Interviewer: The target is a DUF306 domain-containing protein from Cellulomonas, possibly just one domain of it.

Target sequence: MRAGARAHGIRRAVRAGGAAATVLVVAACGTDSEAGFGMPTQQSVGQVPGERSDVEGVLRVEANGCFTLELDDGTRPWVVWPAGTTMDAEAAVLGTTRATDGDRLAGRGVLVDASALPGWENADSYAHAFGAFCDAEAVGVVALDEVDRR

Starting minibinder: SNLAEVKKVKIDGRKVLVEYEDPDGEIKYMYLELTPEQIENLKRRVEAGELPPAPTKEELKRSLQQ

In silico complex, binder last:
Amino acid sequence: MRAGARAHGIRRAVRAGGAAATVLVVAACGTDSEAGFGMPTQQSVGQVPGERSDVEGVLRVEANGCFTLELDDGTRPWVVWPAGTTMDAEAAVLGTTRATDGDRLAGRGVLVDASALPGWENADSYAHAFGAFCDAEAVGVVALDEVDRR
Amino acid sequence: SNLAEVKKVKIDGRKVLVEYEDPDGEIKYMYLELTPEQIENLKRRVEAGELPPAPTKEELKRSLQQ
């Protein structure tokens, strides 16, 4: 139920809430999957800015539920998933792709510092709080536009 | 009273992620690091279904010292 609403009848509440309501509209991060705090996602391809490149690595589901992608250089940035990605148990699900801990993923996206995430400047935003919980400032972020399991 | 409501928490050691609803009904988030004693108290309250109020990080920390 996402298309067609000016944020689905939030016109009055969002406008009353001004700045904070706008942040909630971008709460596309962590949508639907209610198992806790949802999945951090981009609202659309390219929402997180930067030069796109091919990305490949091993998906890790940390004990605290954070998804990271272990790259060949040994770094493990926090994953911000393509729009529409949901969580089912400990798996990320997008279309017909189902990925869990240990699966090798390949796709396209961008590697950025956490501060490049939309909404990071607001300490009470989903991106900032969840990113901090998942150590995104220390490990960086990989924001995926598309991804498949290999 | 006029207090924010904690809706969900996620705990990893001393790291805590909180989703709360402020008095205006807006969903907000906070990240904080708690002492081991505060973590123990938080876990106890979550198991009991008695989530503490959380208008600020300081208020949440204070509420977990009882």

Designer: Every structure and binding outcome here is computed, not measured.

Interviewer: The first trial swaps three binder residues: K10R, E19P and E26L. What happens?

Designer: Predicted binding is about the same, though the pose differs. Lys10, on the binder's first strand, lies against the target's Phe37 and Phe133 and hydrogen bonds to the backbone of its Asn64. Arginine instead rests on Phe130 and Phe133. Pro19 gives up glutamate's contact with Phe37, and Leu26 only grazes the target's Ser33. The starting design remains the running best.

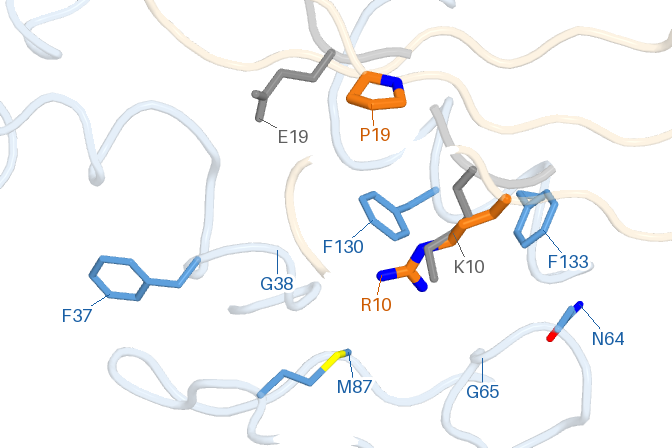
K10R and E19P near the target's Phe37, Asn64, Phe130 and Phe133, with old side chains gray, new ones orange and target residues blue. In every panel, a dashed line is a polar contact in that particular model; a bond that most other predictions lack is treated as absent in the text.

Interviewer: What about I11T, also on the first strand?

Designer: Predicted binding is much weaker. Either side chain only brushes the target's Phe133, but the pose shifts and the binder's neighboring Asp12 loses its hold on Asn64 and Phe133. Isoleucine may support the strand in a way that smaller, polar threonine cannot.

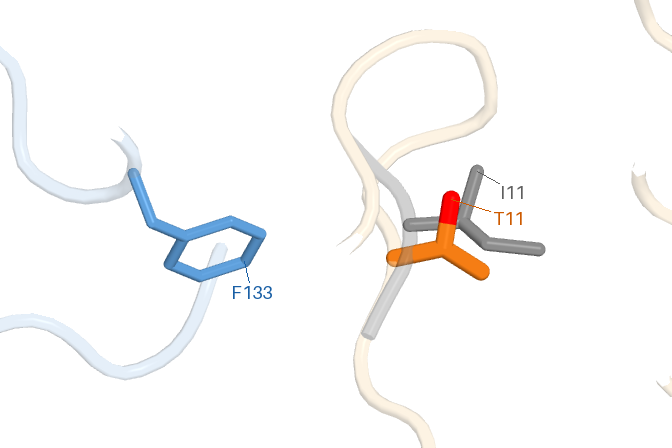
I11T beside the target's Phe133.

Interviewer: And D12L, K15Q and V16W together?

Designer: They are predicted to be severely damaging, and no reliable pose emerges. The binder's Asp12 normally hydrogen bonds to the target's Asn64, while Lys15, on the second strand, bonds to the backbone of Phe133 and forms a salt bridge with Asp135. Leucine cannot make that side-chain hydrogen bond, glutamine has no charge, and tryptophan adds bulk. Any of these could contribute.

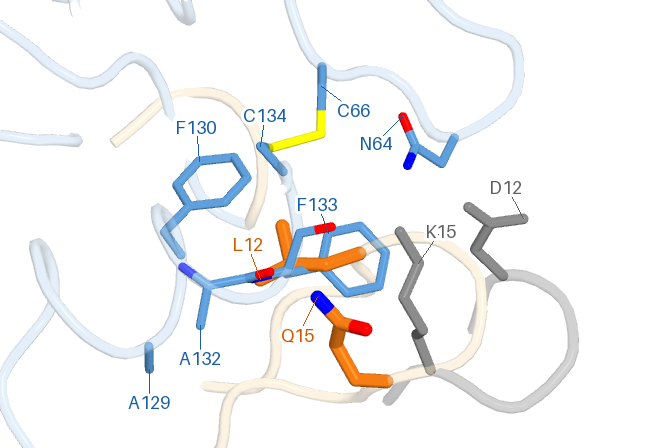
K15Q and D12L laid onto the earlier pose, near the target's Asn64 and Phe133.

Interviewer: How do K15D, K28F and Y31F fare?

Designer: Predicted binding is far weaker, with no dependable placement. In the running best, Lys15 pairs with the target's Asp135 and Lys28 with its Asp124. These swaps remove both positive charges and put a negative one at position 15. The binder's Tyr31, which lies on Ala129, Ala132 and Phe133, also loses its hydroxyl.

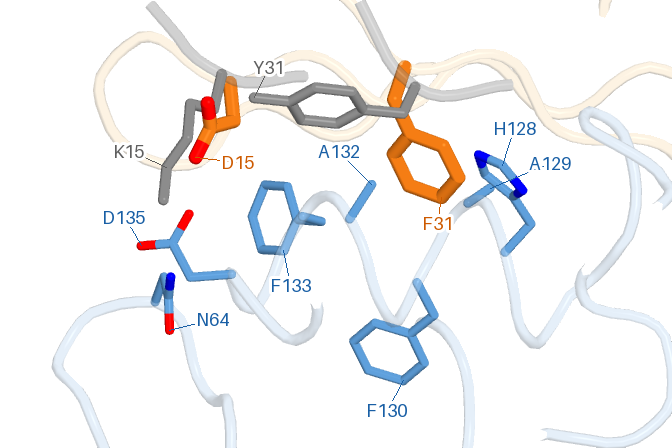
Y31F and K15D laid onto the earlier pose, near the target's Ala129, Ala132, Phe133 and Asp135.

Interviewer: Next come D12I, V18W and E26W.

Designer: The set is predicted to be highly damaging, leaving the pose uncertain. Isoleucine cannot reproduce Asp12's hydrogen bond to the target's Asn64. The binder's Val18 and Glu26 have little or no target contact, but two large rings might disturb its strands.

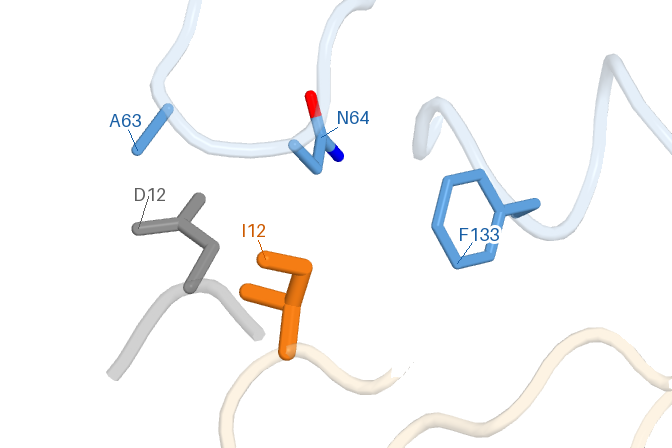
D12I near the target's Ala63, Asn64 and Phe133.

Interviewer: What do K10M, R14Q and E19Q do?

Designer: Predicted binding is weaker. Met10 keeps the target's Phe37 and Phe133 and adds Val23, but lacks lysine's hydrogen bond to Asn64. Gln19 still meets Phe37, and loop position 14 stays off the target. The binder's Lys7 gains a backbone bond to Ala28, evidently not enough to compensate.

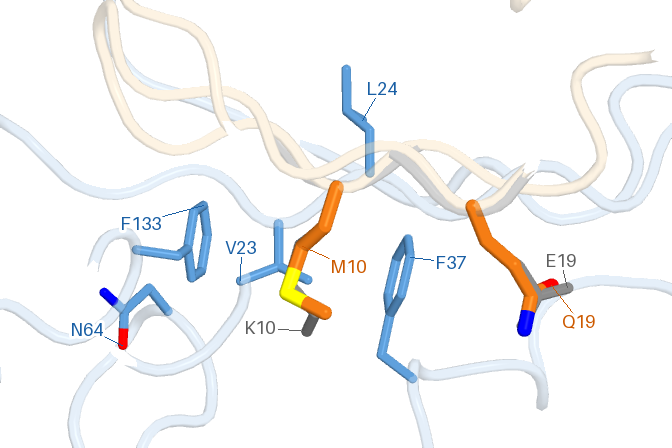
K10M and E19Q near the target's Val23, Phe37, Asn64 and Phe133, with the old binder laid onto the new pose.

Interviewer: And V16I, E26D and K28M?

Designer: Predicted binding is much weaker, and the pose cannot be trusted. The first two are conservative swaps at positions with little or no target contact. Methionine on the third strand cannot form Lys28's salt bridge to the target's Asp124, a plausible cause that this trial does not isolate.

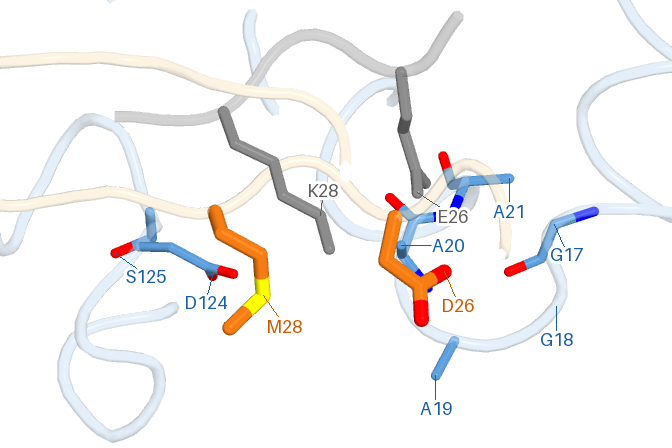
K28M and E26D laid onto the earlier pose, near the target's Asp124 and Ser125.

Interviewer: What about V16Q alone?

Designer: This swap is predicted to be very damaging. The binder's Val16 just skims the target's Phe133; glutamine skims Leu24 and Val26 too, in a different pose. Valine suits strands, so its role may be to maintain the binder's shape.

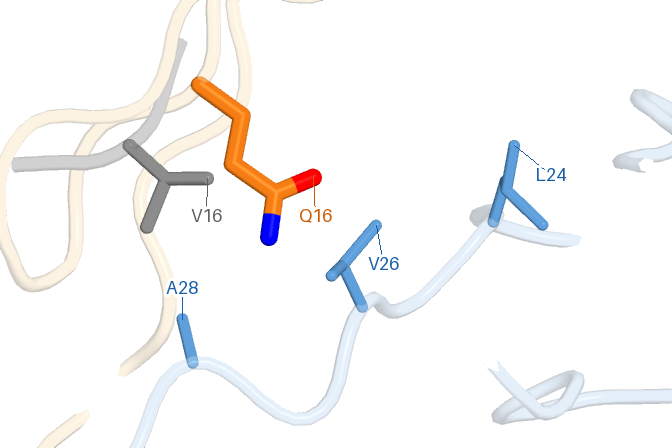
V16Q near the target's Leu24, Val26 and Ala28, with the old binder laid onto the new pose.

Interviewer: And E47A, in the binder's first helix?

Designer: It is predicted to be tolerated, with essentially no change. Neither side chain makes lasting contact with the target. The swap is not kept.

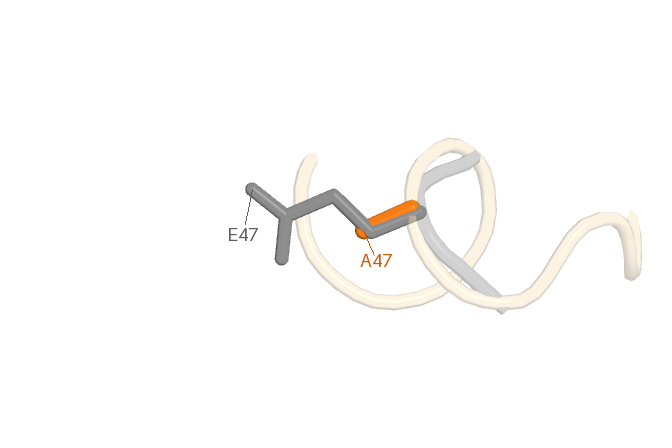
E47A, with no target residue close enough to draw.

Interviewer: How about K8E, K10L and L17Q?

Designer: Predicted binding is far weaker, without a credible pose. All three original side chains touch the target's Phe37, and the binder's Leu17 also nestles against Ala129, Phe130 and Phe133. Polar glutamine probably suits that oily patch poorly, but the charge reversal at position 8 and the loss of Lys10's hydrogen bonding group may also matter.

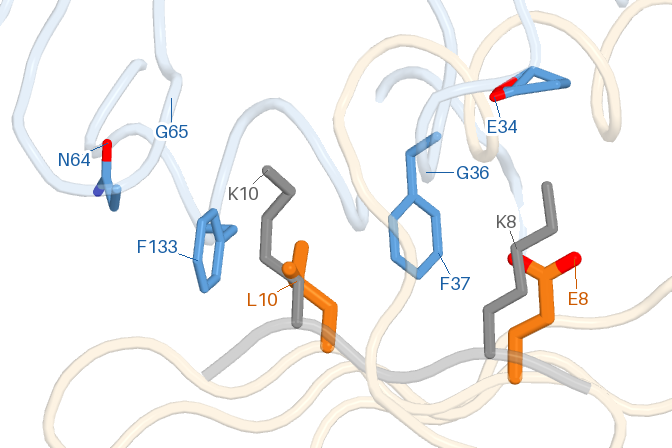
K10L and K8E laid onto the earlier pose, near the target's Gly36, Phe37, Asn64 and Phe133.

Interviewer: What happens with E47A, P53R and K57R?

Designer: Predicted binding is stronger, and this becomes the running best. In the binder's second helix, Arg57 forms a salt bridge with the target's Asp124, where lysine had no stable contact. The pose shifts, and the binder's Tyr20 hydrogen bonds to Asp124 as well. Positions 47 and 53 stay off the target. Since E47A alone was neutral, the arginines are likelier contributors, though neither is tested separately.

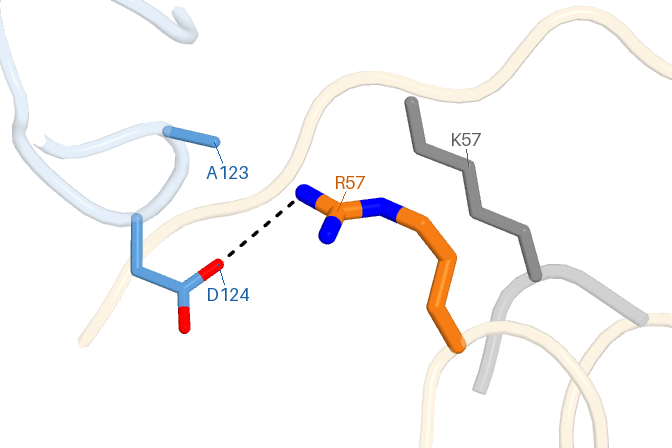
K57R near the target's Ala123 and Asp124.

Interviewer: From there, what about K15H, L17F and M30Y?

Designer: They are predicted to be strongly damaging. His15 still rests on the target's Phe133, but loses lysine's backbone hydrogen bond and its salt bridge to Asp135. Phe17 keeps leucine's partners and adds Tyr126, while position 30 remains marginal. As the pose shifts, the binder's Tyr20 releases Asp124 and its Tyr29 leaves Phe37. A bigger ring need not mean a better fit.

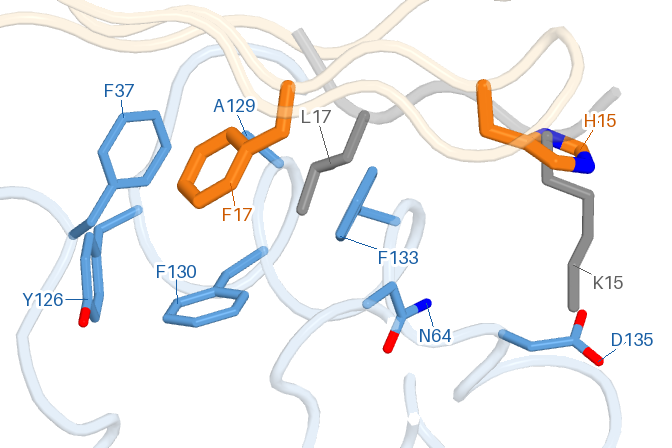
L17F and K15H near the target's Phe37, Tyr126, Phe130, Phe133 and Asp135.

Interviewer: And K10R, Y20K and R57Q?

Designer: Predicted binding is much weaker. Lys20 and Gln57 both lose touch with the target's Asp124, and the binder's Tyr29 loses its backbone bond to it. Arg10 keeps Phe37 and Phe133, adds Ser33 and Ala35, and bonds to the backbone of Glu34 instead of Asn64. K10R appeared in a tolerated set earlier, so I suspect the losses around Asp124.

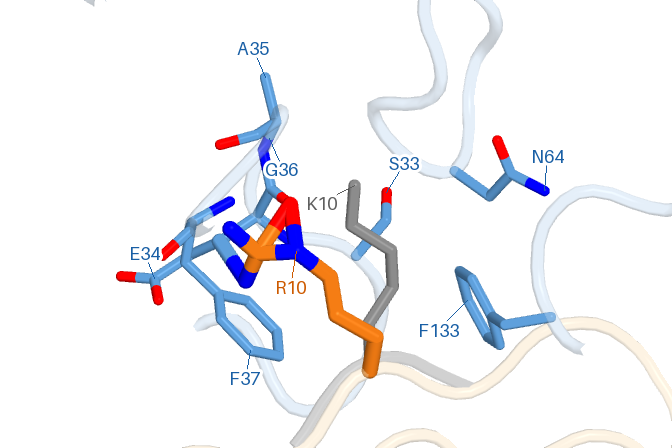
K10R near the target's Glu34, Phe37, Asn64 and Phe133, with the old binder laid onto the new pose.

Interviewer: What does K8L do by itself?

Designer: It is predicted to be severely damaging. The binder's Lys8 lies against the target's Phe37, whereas leucine finds no lasting partner. In the shifted pose, the binder's Glu19 and Tyr29 also leave Phe37, with Tyr29 picking up Phe130. Lysine's long, flexible chain may reach the ring where branched leucine cannot.

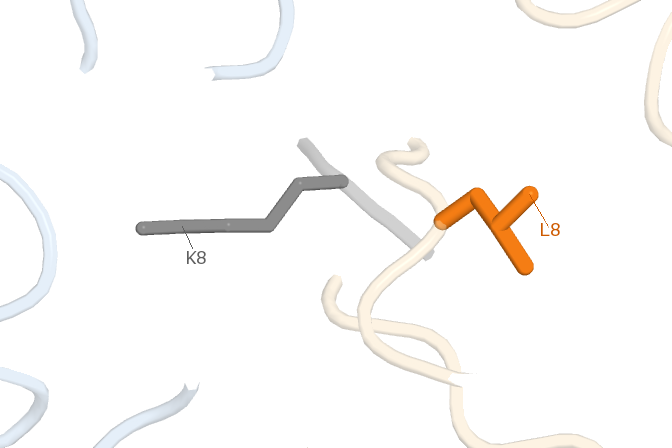
K8L, with no target residue close enough to draw.

Interviewer: And Q65A, in the binder's second helix?

Designer: This is predicted to be advantageous, and it joins the running best. Neither residue engages the target, so direct contacts do not explain the gain. The pose shifts around the target's Asp124: the binder's Lys28 regains its salt bridge, Arg57 trades its own for simple contact, and Tyr20's hydrogen bond disappears.

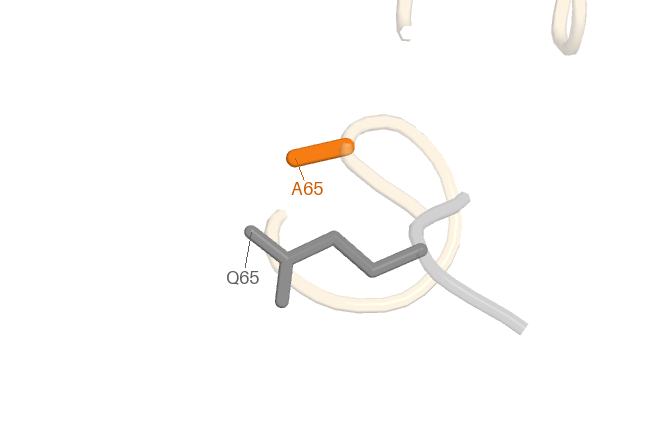
Q65A, with no target residue close enough to draw.

Interviewer: What about D12E?

Designer: Predicted binding is far weaker. Glutamate still touches the target's Asn64 and Phe133, but loses the hydrogen bond to Asn64. The pose shifts, breaking the binder's links from Lys8 to Gly36, Lys15 to the Phe133 backbone and Lys28 to Asp124, although Lys8 gains a salt bridge to Glu34 and Arg57 one to Asp124. With the charge unchanged, the extra length is the likely problem.

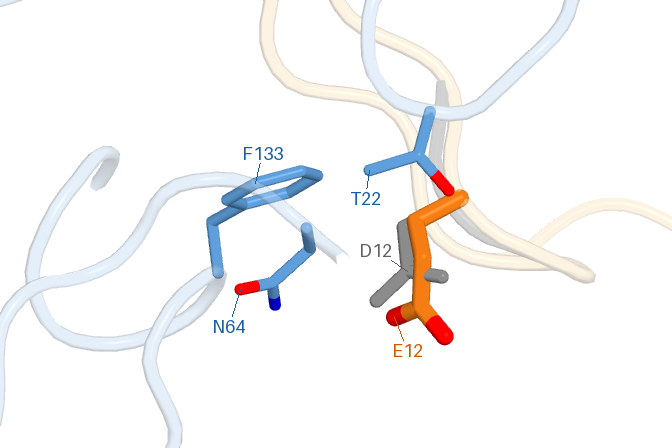
D12E near the target's Thr22, Asn64 and Phe133, with the old binder laid onto the new pose.

Interviewer: Which design is best overall?

Designer: The one carrying E47A, P53R, K57R and Q65A. Its predicted binding is much stronger than the starting design's, and its interface is confidently modelled.

Final sequence: SNLAEVKKVKIDGRKVLVEYEDPDGEIKYMYLELTPEQIENLKRRVAAGELPRAPTREELKRSLAQ

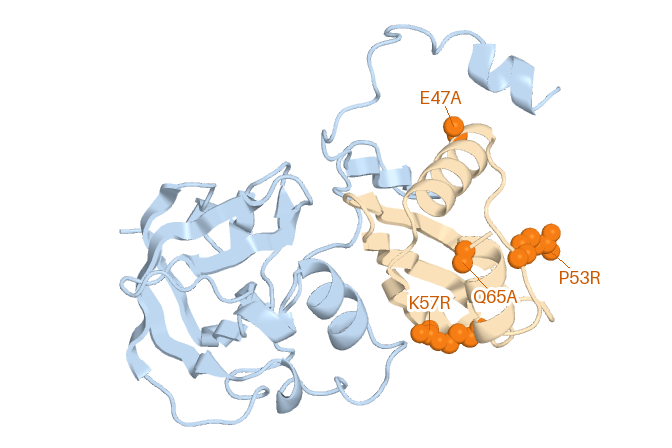
The final complex, with the target pale blue, the binder pale orange and side chains that differ from the start as orange spheres.

Interviewer: What does this target want from a binder?

Designer: The predictions favor strands that cover the target's Phe37, Ala129, Phe130 and Phe133, using the binder's hydrophobic Leu17, aromatic Tyr29 and Tyr31, and the long chains of Lys8, Lys10 and Glu19. Around that patch, they favor a short Asp12 bonding to the target's Asn64, a positive Lys15 facing Asp135, and Lys28, Arg57 and the Tyr29 backbone meeting Asp124.

They disfavor lengthening Asp12, putting leucine at position 8, and making Ile11 or Val16 polar. Removing the charge at 15 or 28, or replacing Leu17, also looks risky, though those swaps appear only in combinations. The predicted gains come from leaving the strands intact and changing the binder's helical end.